Designing a minibinder against a cyanobacterial DUF4258 protein

An arginine on one of the target's loops was the most distinctive residue of this site, meeting the starting binder through salt bridges, hydrogen bonding and nonpolar contact all at once. The target was a DUF4258 domain-containing protein from Cyanophyceae, possibly just one domain of it, and the binder was a helical protein of 94 residues. Nothing here was measured in a lab: the structures and the effects on binding were all computational predictions.

Target sequence: MDFILSKHAADELNKAGRSQIKQEWIHRTLTTPEYLDQDNRTNTIRVWKRIPEFGNRALRVVYNPDTEPITVVTVFFDRGYKR

Starting binder: SKKKLKALKALLEKKFKDKVSKKVLNKMLKALEKEFKKGNAKIIVNAILDVLEEEGVPLTMSIIEVLADVFDMIDNKEEDSDEQLIEDVQDFMQ

Here is the predicted structure of the unmutated complex.
Amino acid sequence: MDFILSKHAADELNKAGRSQIKQEWIHRTLTTPEYLDQDNRTNTIRVWKRIPEFGNRALRVVYNPDTEPITVVTVFFDRGYKR
Amino acid sequence: SKKKLKALKALLEKKFKDKVSKKVLNKMLKALEKEFKKGNAKIIVNAILDVLEEEGVPLTMSIIEVLADVFDMIDNKEEDSDEQLIEDVQDFMQ
Repeated sequence: MDFILSKHAADELNKAGRSQIKQEWIHRTLTTPEYLDQDNRTNTIRVWKRIPEFGNRALRVVYNPDTEPITVVTVFFDRGYKR
Repeated sequence: SKKKLKALKALLEKKFKDKVSKKVLNKMLKALEKEFKKGNAKIIVNAILDVLEEEGVPLTMSIIEVLADVFDMIDNKEEDSDEQLIEDVQDFMQ
């Protein structure tokens, strides 16, 4: 699944707290999510996937599905994710 | 807790001061304060969205991005740490 980062998401990824996140992990989470939640008020979808290379921590990706390619709005490692 | 609520208020103030009027911002802060004890990110963010809709503020991409981050910060809590939420808010504000 092809995606772009919004300016906000790209700027956040340059900050120290999120600079460890790899684009391949974002792609993986978008393509084969373990969990999905839709937000109809903001027209966004939240997807989660555990990343084995990073302590099996869950990556959360929030995107707008109505652009082509889709637009990632936020991305970060979710400390509270439990199955 | 009072520390968590204070941190979320500061975040809304910083991120919305240039996006909405002070009247609207104060209404958003009151909505957050009212719903905060419920602890549910959907309830809290929907209350803020209700204020924006009532006041006729369009949901631009910049507003949606901030609200998504606010939602995720509330929703991304460990059960036991106000300090972690406060730290996350401070990191986002940088």

That arginine, R41, faced the binder's helix 3. Helix 4 lay across the target's strands, and helix 5 reached target H8, E12 and R79. Each variant was made from and compared with the template, meaning the best design up to that point. All mutations were in the binder.

1. E65L replaced a helix 4 glutamate that hydrogen-bonded to target S6 and rested against H8 and V73. The variant was predicted to bind less avidly than the template. It could not be placed reliably on the target, so blaming the loss of a hydrogen-bonding group is only an inference.

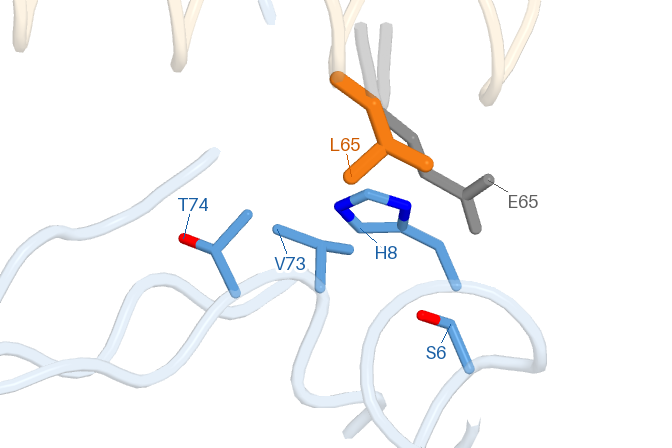
E65L beside target S6, H8, V73 and T74, with the old side chain in gray, the new one in orange and target residues in blue. Only one of the repeated predictions is pictured each time, with dashes for its possible hydrogen bonds; a bond that most other predictions lack is treated as absent in the text.

2. F71Y added a hydroxyl to a helix 4 ring that lay against target R46. Think of it as a neutral mutation for predicted binding. The tyrosine kept that contact and its hydroxyl found no partner, while binder D75 stopped leaning on target R60. The template kept F71.

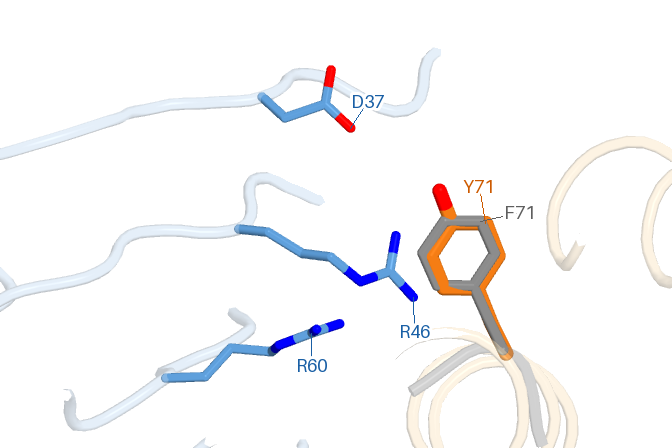
F71Y with target D37, R46 and R60.

3. D72S shortened a helix 4 aspartate that formed salt bridges with target R46 and R60, hydrogen-bonded to T74 and touched F76. Under D72S, computed affinity went up, and the variant became the template. The serine kept only the F76 contact, and the binder shifted. Binder K15 now paired with target E12, binder D69 hydrogen-bonded to target T74, and binder M73 reached target F76. In exchange, binder K42, F71 and D75 lost contacts with target D37, R46 and R60, respectively. A smaller residue may have allowed a better overall fit, worth more than the salt bridges it cost.

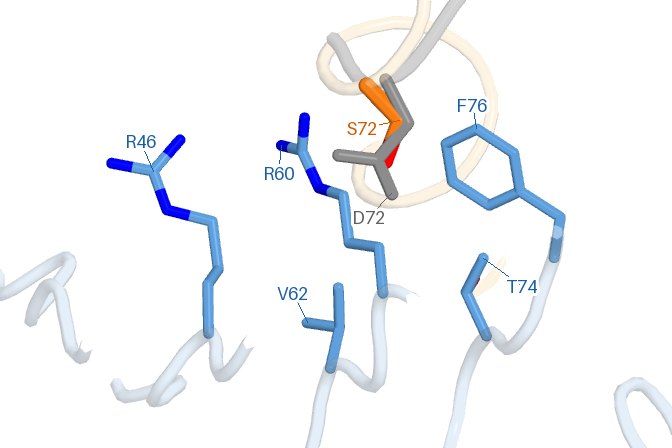
D72S among target R46, R60, V62, T74 and F76.

4. V45K and N46D came together in helix 3, where V45 had no steady contact and N46 hydrogen-bonded to target R41. The variant was expected to bind more avidly, and both mutations were carried forward. D46 formed a salt bridge with R41, and binder L49 regained contact with target T42, although the new lysine sat near the like charge of target R46. The salt bridge is a plausible explanation, but neither mutation was tested alone.

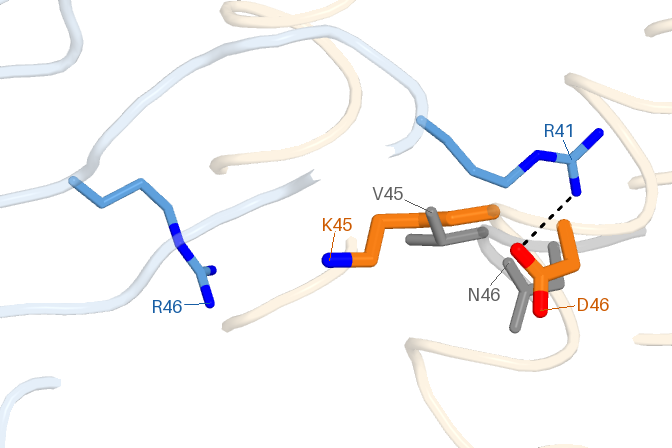
V45K and N46D near target R41 and R46.

5. S72D put aspartate back in place of the serine touching target F76. Think of it as a large downgrade to predicted binding. The aspartate bridged to target R60 again, but binder L49 and M61 lost touch with target T42 and T71, and binder E87 lost its salt bridge to target R79. An attractive local pairing apparently came at the expense of the wider interface.

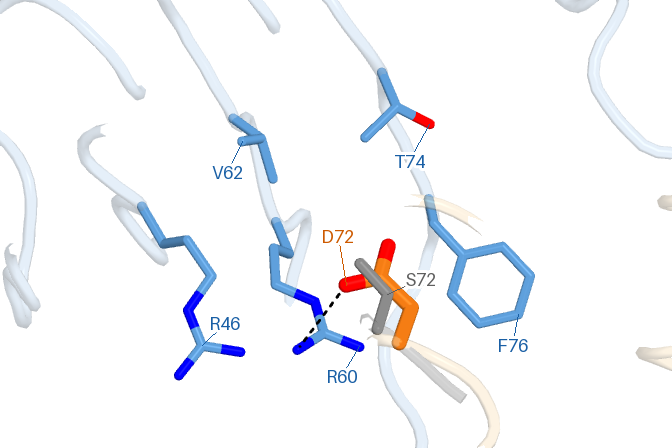
S72D with target R46, R60, V62, T74 and F76.

6. K15R changed the helix 1 lysine paired with target E12, while E65Y replaced the glutamate at target S6, H8 and V73. Under this pair, modelled affinity fell sharply. The arginine kept the E12 bridge and touched H8, but approached the positive target R18. The tyrosine lay on S6 and V73 without the hydrogen bond, and binder M61 left target T71. Either mutation could have been responsible.

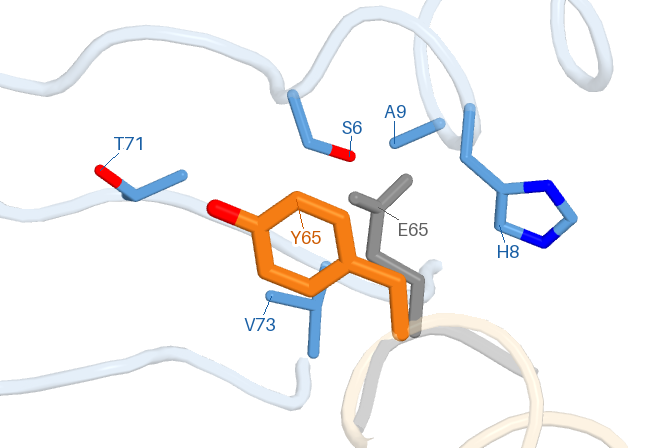
E65Y beside target S6, H8, A9, T71 and V73.

7. E53R reversed a helix 3 charge paired with target R41, and E65Q neutralized the glutamate bonded to target S6. The variant was predicted to bind far less avidly than the template. No dependable bound structure emerged. Repulsion between the new arginine and R41 would make chemical sense, but its effect could not be separated from that of E65Q.

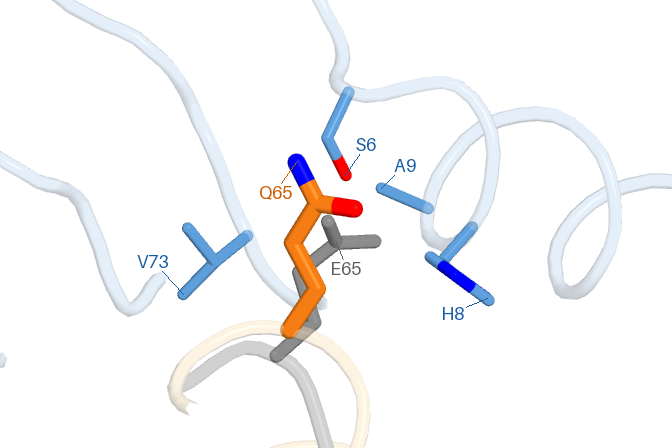
E65Q with target S6, H8, A9 and V73.

8. D18K reversed the charge of a binder loop residue with no lasting target contact. Think of it as neutral for computed binding. The lysine found no partner either, probably because it was too far from the interface, and it was not kept.

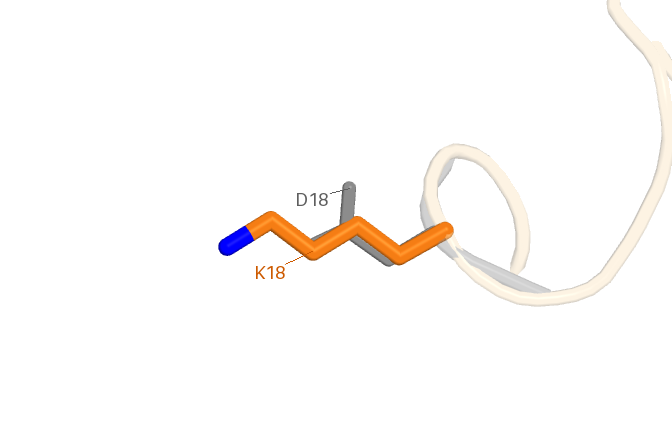
D18K, with no target residue close enough to draw.

9. S72H put a ring in place of the small serine beside target F76. Under S72H, predicted affinity went down. The histidine touched target F76 and D78, but binder M73 lost F76, and binder L49 and D69 no longer rested on target T42 and H8. New contacts, including a salt bridge from D69 to target R18, evidently did not compensate. The extra bulk may have disturbed how helix 4 sat.

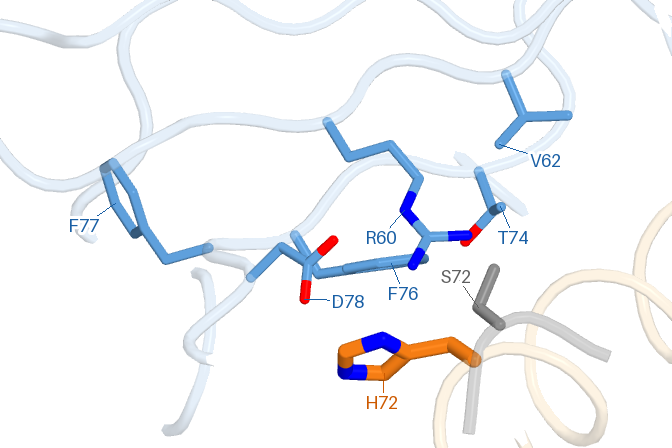
S72H near target R60, T74, F76 and D78.

10. L49Y enlarged a helix 3 leucine lying against target R41 and T42, and E65D shortened the glutamate at target S6, H8 and V73. The variant was expected to bind much less avidly. Both new residues kept the old contacts, and the tyrosine added a hydrogen bond to target D39. Binder M61 lost target T71, but the contacts did not explain so large a drop.

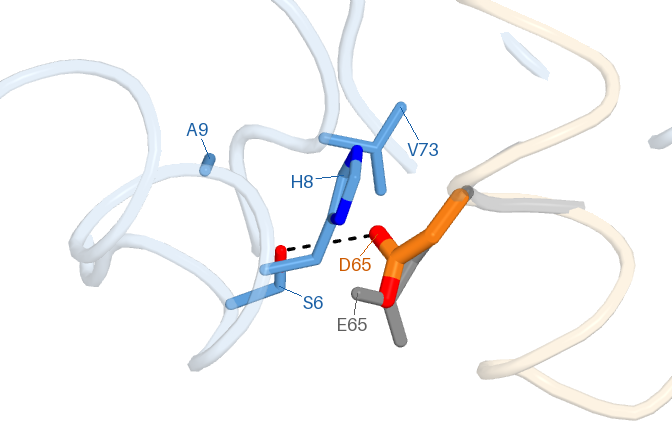
E65D beside target S6, H8, A9 and V73.

11. D50S removed a helix 3 carboxylate paired with target R41, and S72N enlarged the serine at target F76. Think of the pair as a major downgrade to modelled binding. S50 only grazed R41, while N72 touched F76 and hydrogen-bonded to target R60. Binder L49 and F92 lost contact with target T42 and T74. The missing salt bridge, crowding at position 72, or both may have mattered.

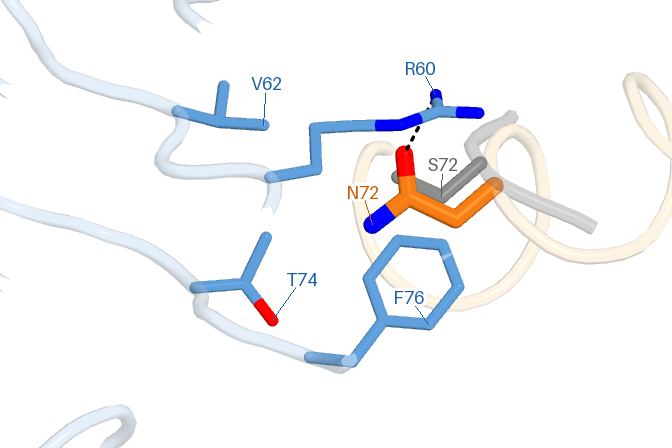
S72N with target R60, V62, T74 and F76.

12. I64Y replaced a helix 4 isoleucine that only brushed target T42 and T44. Under I64Y, computed affinity dropped steeply. The tyrosine pressed against target T42 and N43, but neighboring binder E65 lost its hydrogen bond to target S6. The large ring may have made room for itself by pulling a more useful contact apart.

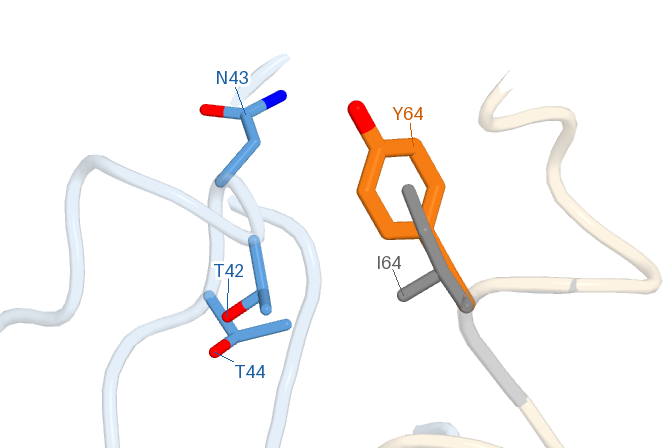
I64Y next to target T42, N43 and T44.

13. E65L was tried on the updated template, where the glutamate still met target S6, H8 and V73. The variant was again predicted to bind less avidly. Leucine stayed against H8 and V73 but could not hydrogen-bond to S6, and binder M61 lost target T71. Nonpolar contact alone seemed insufficient here.

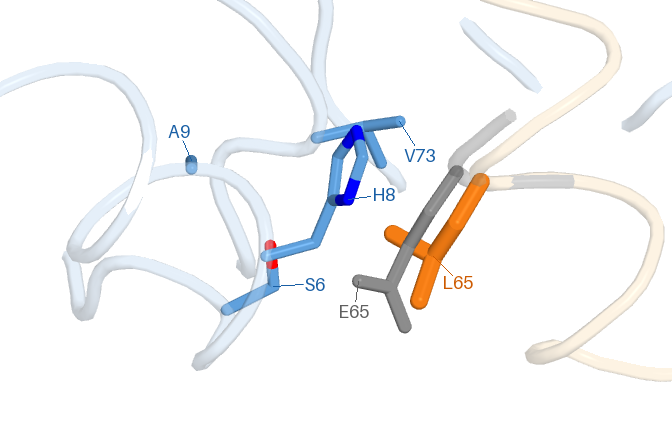
E65L with target S6, H8, A9 and V73.

14. N76R replaced a helix 4 asparagine that hydrogen-bonded to target R60 and D78. Think of it as a downgrade to expected binding. The arginine formed a salt bridge with D78, but gave up the R60 bond and came close to target R79. In such a positive neighborhood, the added charge probably cost more than it earned.

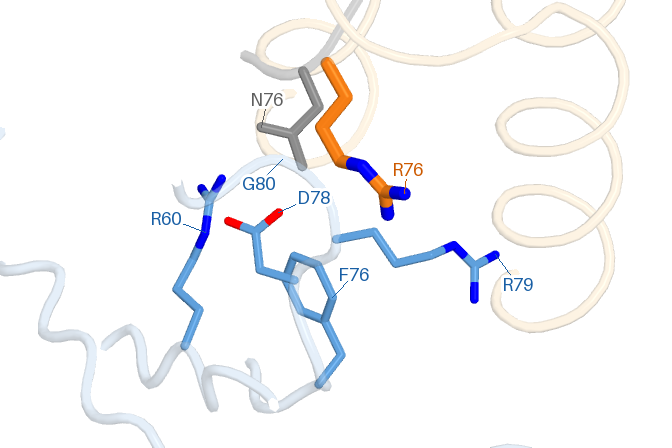
N76R among target R60, F76, D78, R79 and G80.

15. D50T changed an aspartate paired with target R41, and D91Y changed a helix 5 aspartate in faint contact with target E12, G17 and R18. Under these mutations, predicted affinity declined. The tyrosine settled against G17 and R18, while the threonine hardly reached R41. As with D50S, the lost salt bridge was a suspect, though neither variant isolated it.

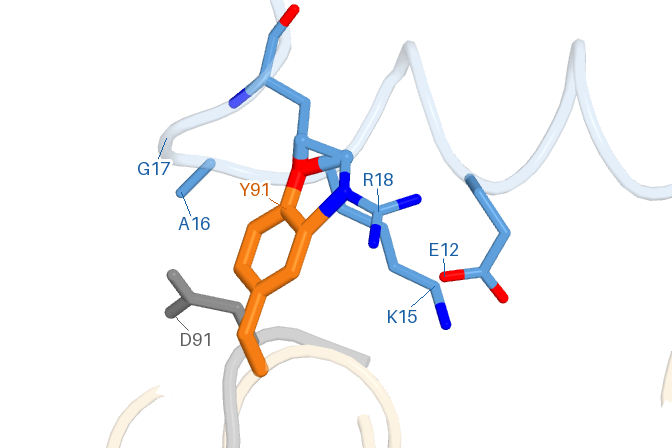
D91Y near target E12, K15, A16, G17 and R18.

16. D80L replaced a binder loop aspartate that only skimmed target R79 and G80. The variant was predicted to bind far more avidly, and it became the template. Leucine lay against R79, and binder Q84 gained a backbone hydrogen bond to the same residue. Arginine has a hydrocarbon stem as well as a charged tip, so a well-placed leucine may have suited it better than an aspartate that formed no salt bridge.

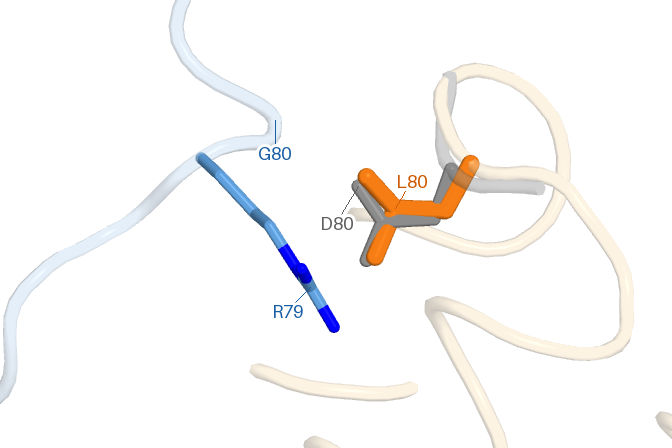
D80L beside target R79 and G80.

17. M61N swapped a helix 4 methionine resting on target N64 and T71 for a shorter, polar residue. Think of it as neutral for modelled binding. The asparagine scarcely reached N64, and binder D75 no longer lay against target R60. The mutation was not kept, but it suggested that losing the T71 contact was not the main problem in earlier variants.

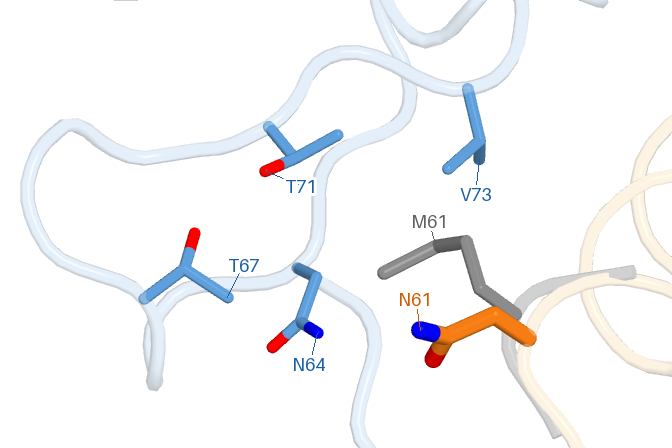
M61N with target N64, T67, T71 and V73.

18. D46L removed a helix 3 carboxylate paired with target R41, and F92V shrank a helix 5 residue nestled against target R18, T74 and F76. Under this pair, expected affinity fell a long way. Leucine touched R41 without the salt bridge or backbone hydrogen bond, and valine made only glancing contact with target E12 and R18. Charge pairing and aromatic packing were lost together, so their shares remained unknown.

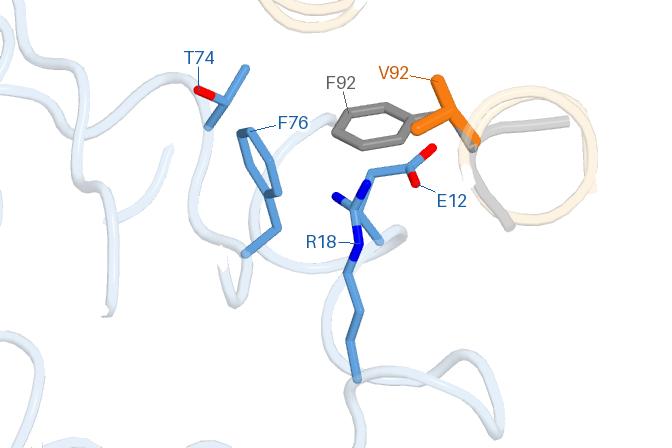
F92V among target E12, R18, T74 and F76.

19. F16M changed a helix 1 phenylalanine with no consistent target contact. The variant was predicted to bind about as well as the template. Methionine also stayed out of the interface, which likely explained the result, and the template kept F16.

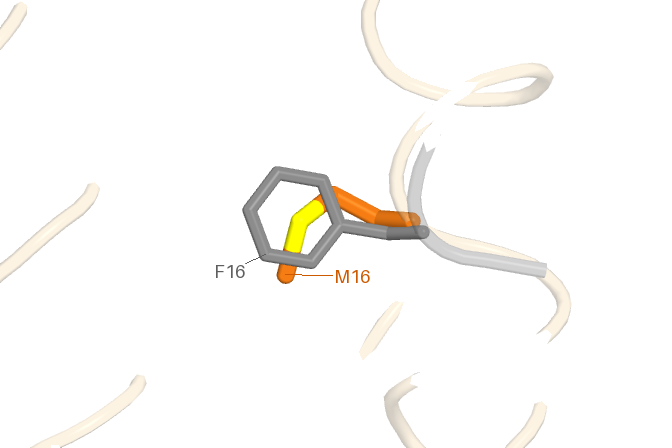
F16M, with no target residue near enough to show.

The best design overall was variant 16, carrying V45K, N46D, D72S and D80L. It was predicted to bind far better than the start, and its interface was modelled with confidence.

Final binder: SKKKLKALKALLEKKFKDKVSKKVLNKMLKALEKEFKKGNAKIIKDAILDVLEEEGVPLTMSIIEVLADVFSMIDNKEELSDEQLIEDVQDFMQ

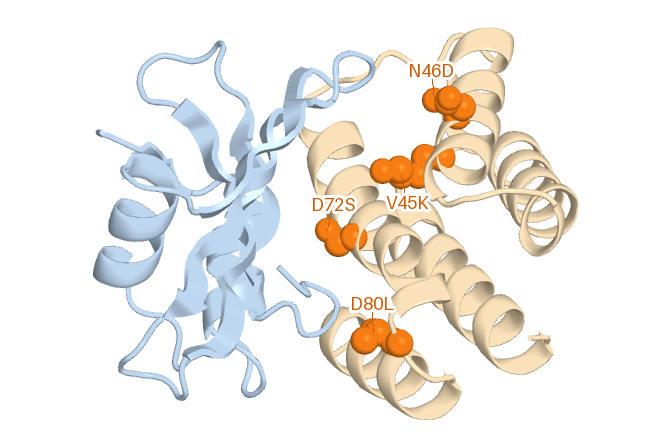
The final complex, with the target in pale blue, the binder in pale orange and side chains that differ from the start as orange spheres.

The predictions favored a binder that surrounded target R41 with acidic side chains at positions 46, 50 and 53, with leucine at 49 alongside, although these positions were only ever changed along with another. On helix 4, they favored glutamate at 65 to meet target S6, H8 and V73, a small serine at 72 against target F76, and asparagine over arginine at 76. At target R79, they preferred leucine to aspartate at binder position 80, beside salt bridges from binder E87 and D88. The best design also kept an aromatic ring at 92, against target R18, T74 and F76.

The predictions argued against larger residues at binder positions 64 and 72, a purely nonpolar side chain at 65, and a positive charge at 76. Variants that removed an acid facing target R41 also fared worse. Even on this arginine-rich surface, the predictions did not reward every salt bridge, and appeared to favor side chains that let the rest of the interface fit.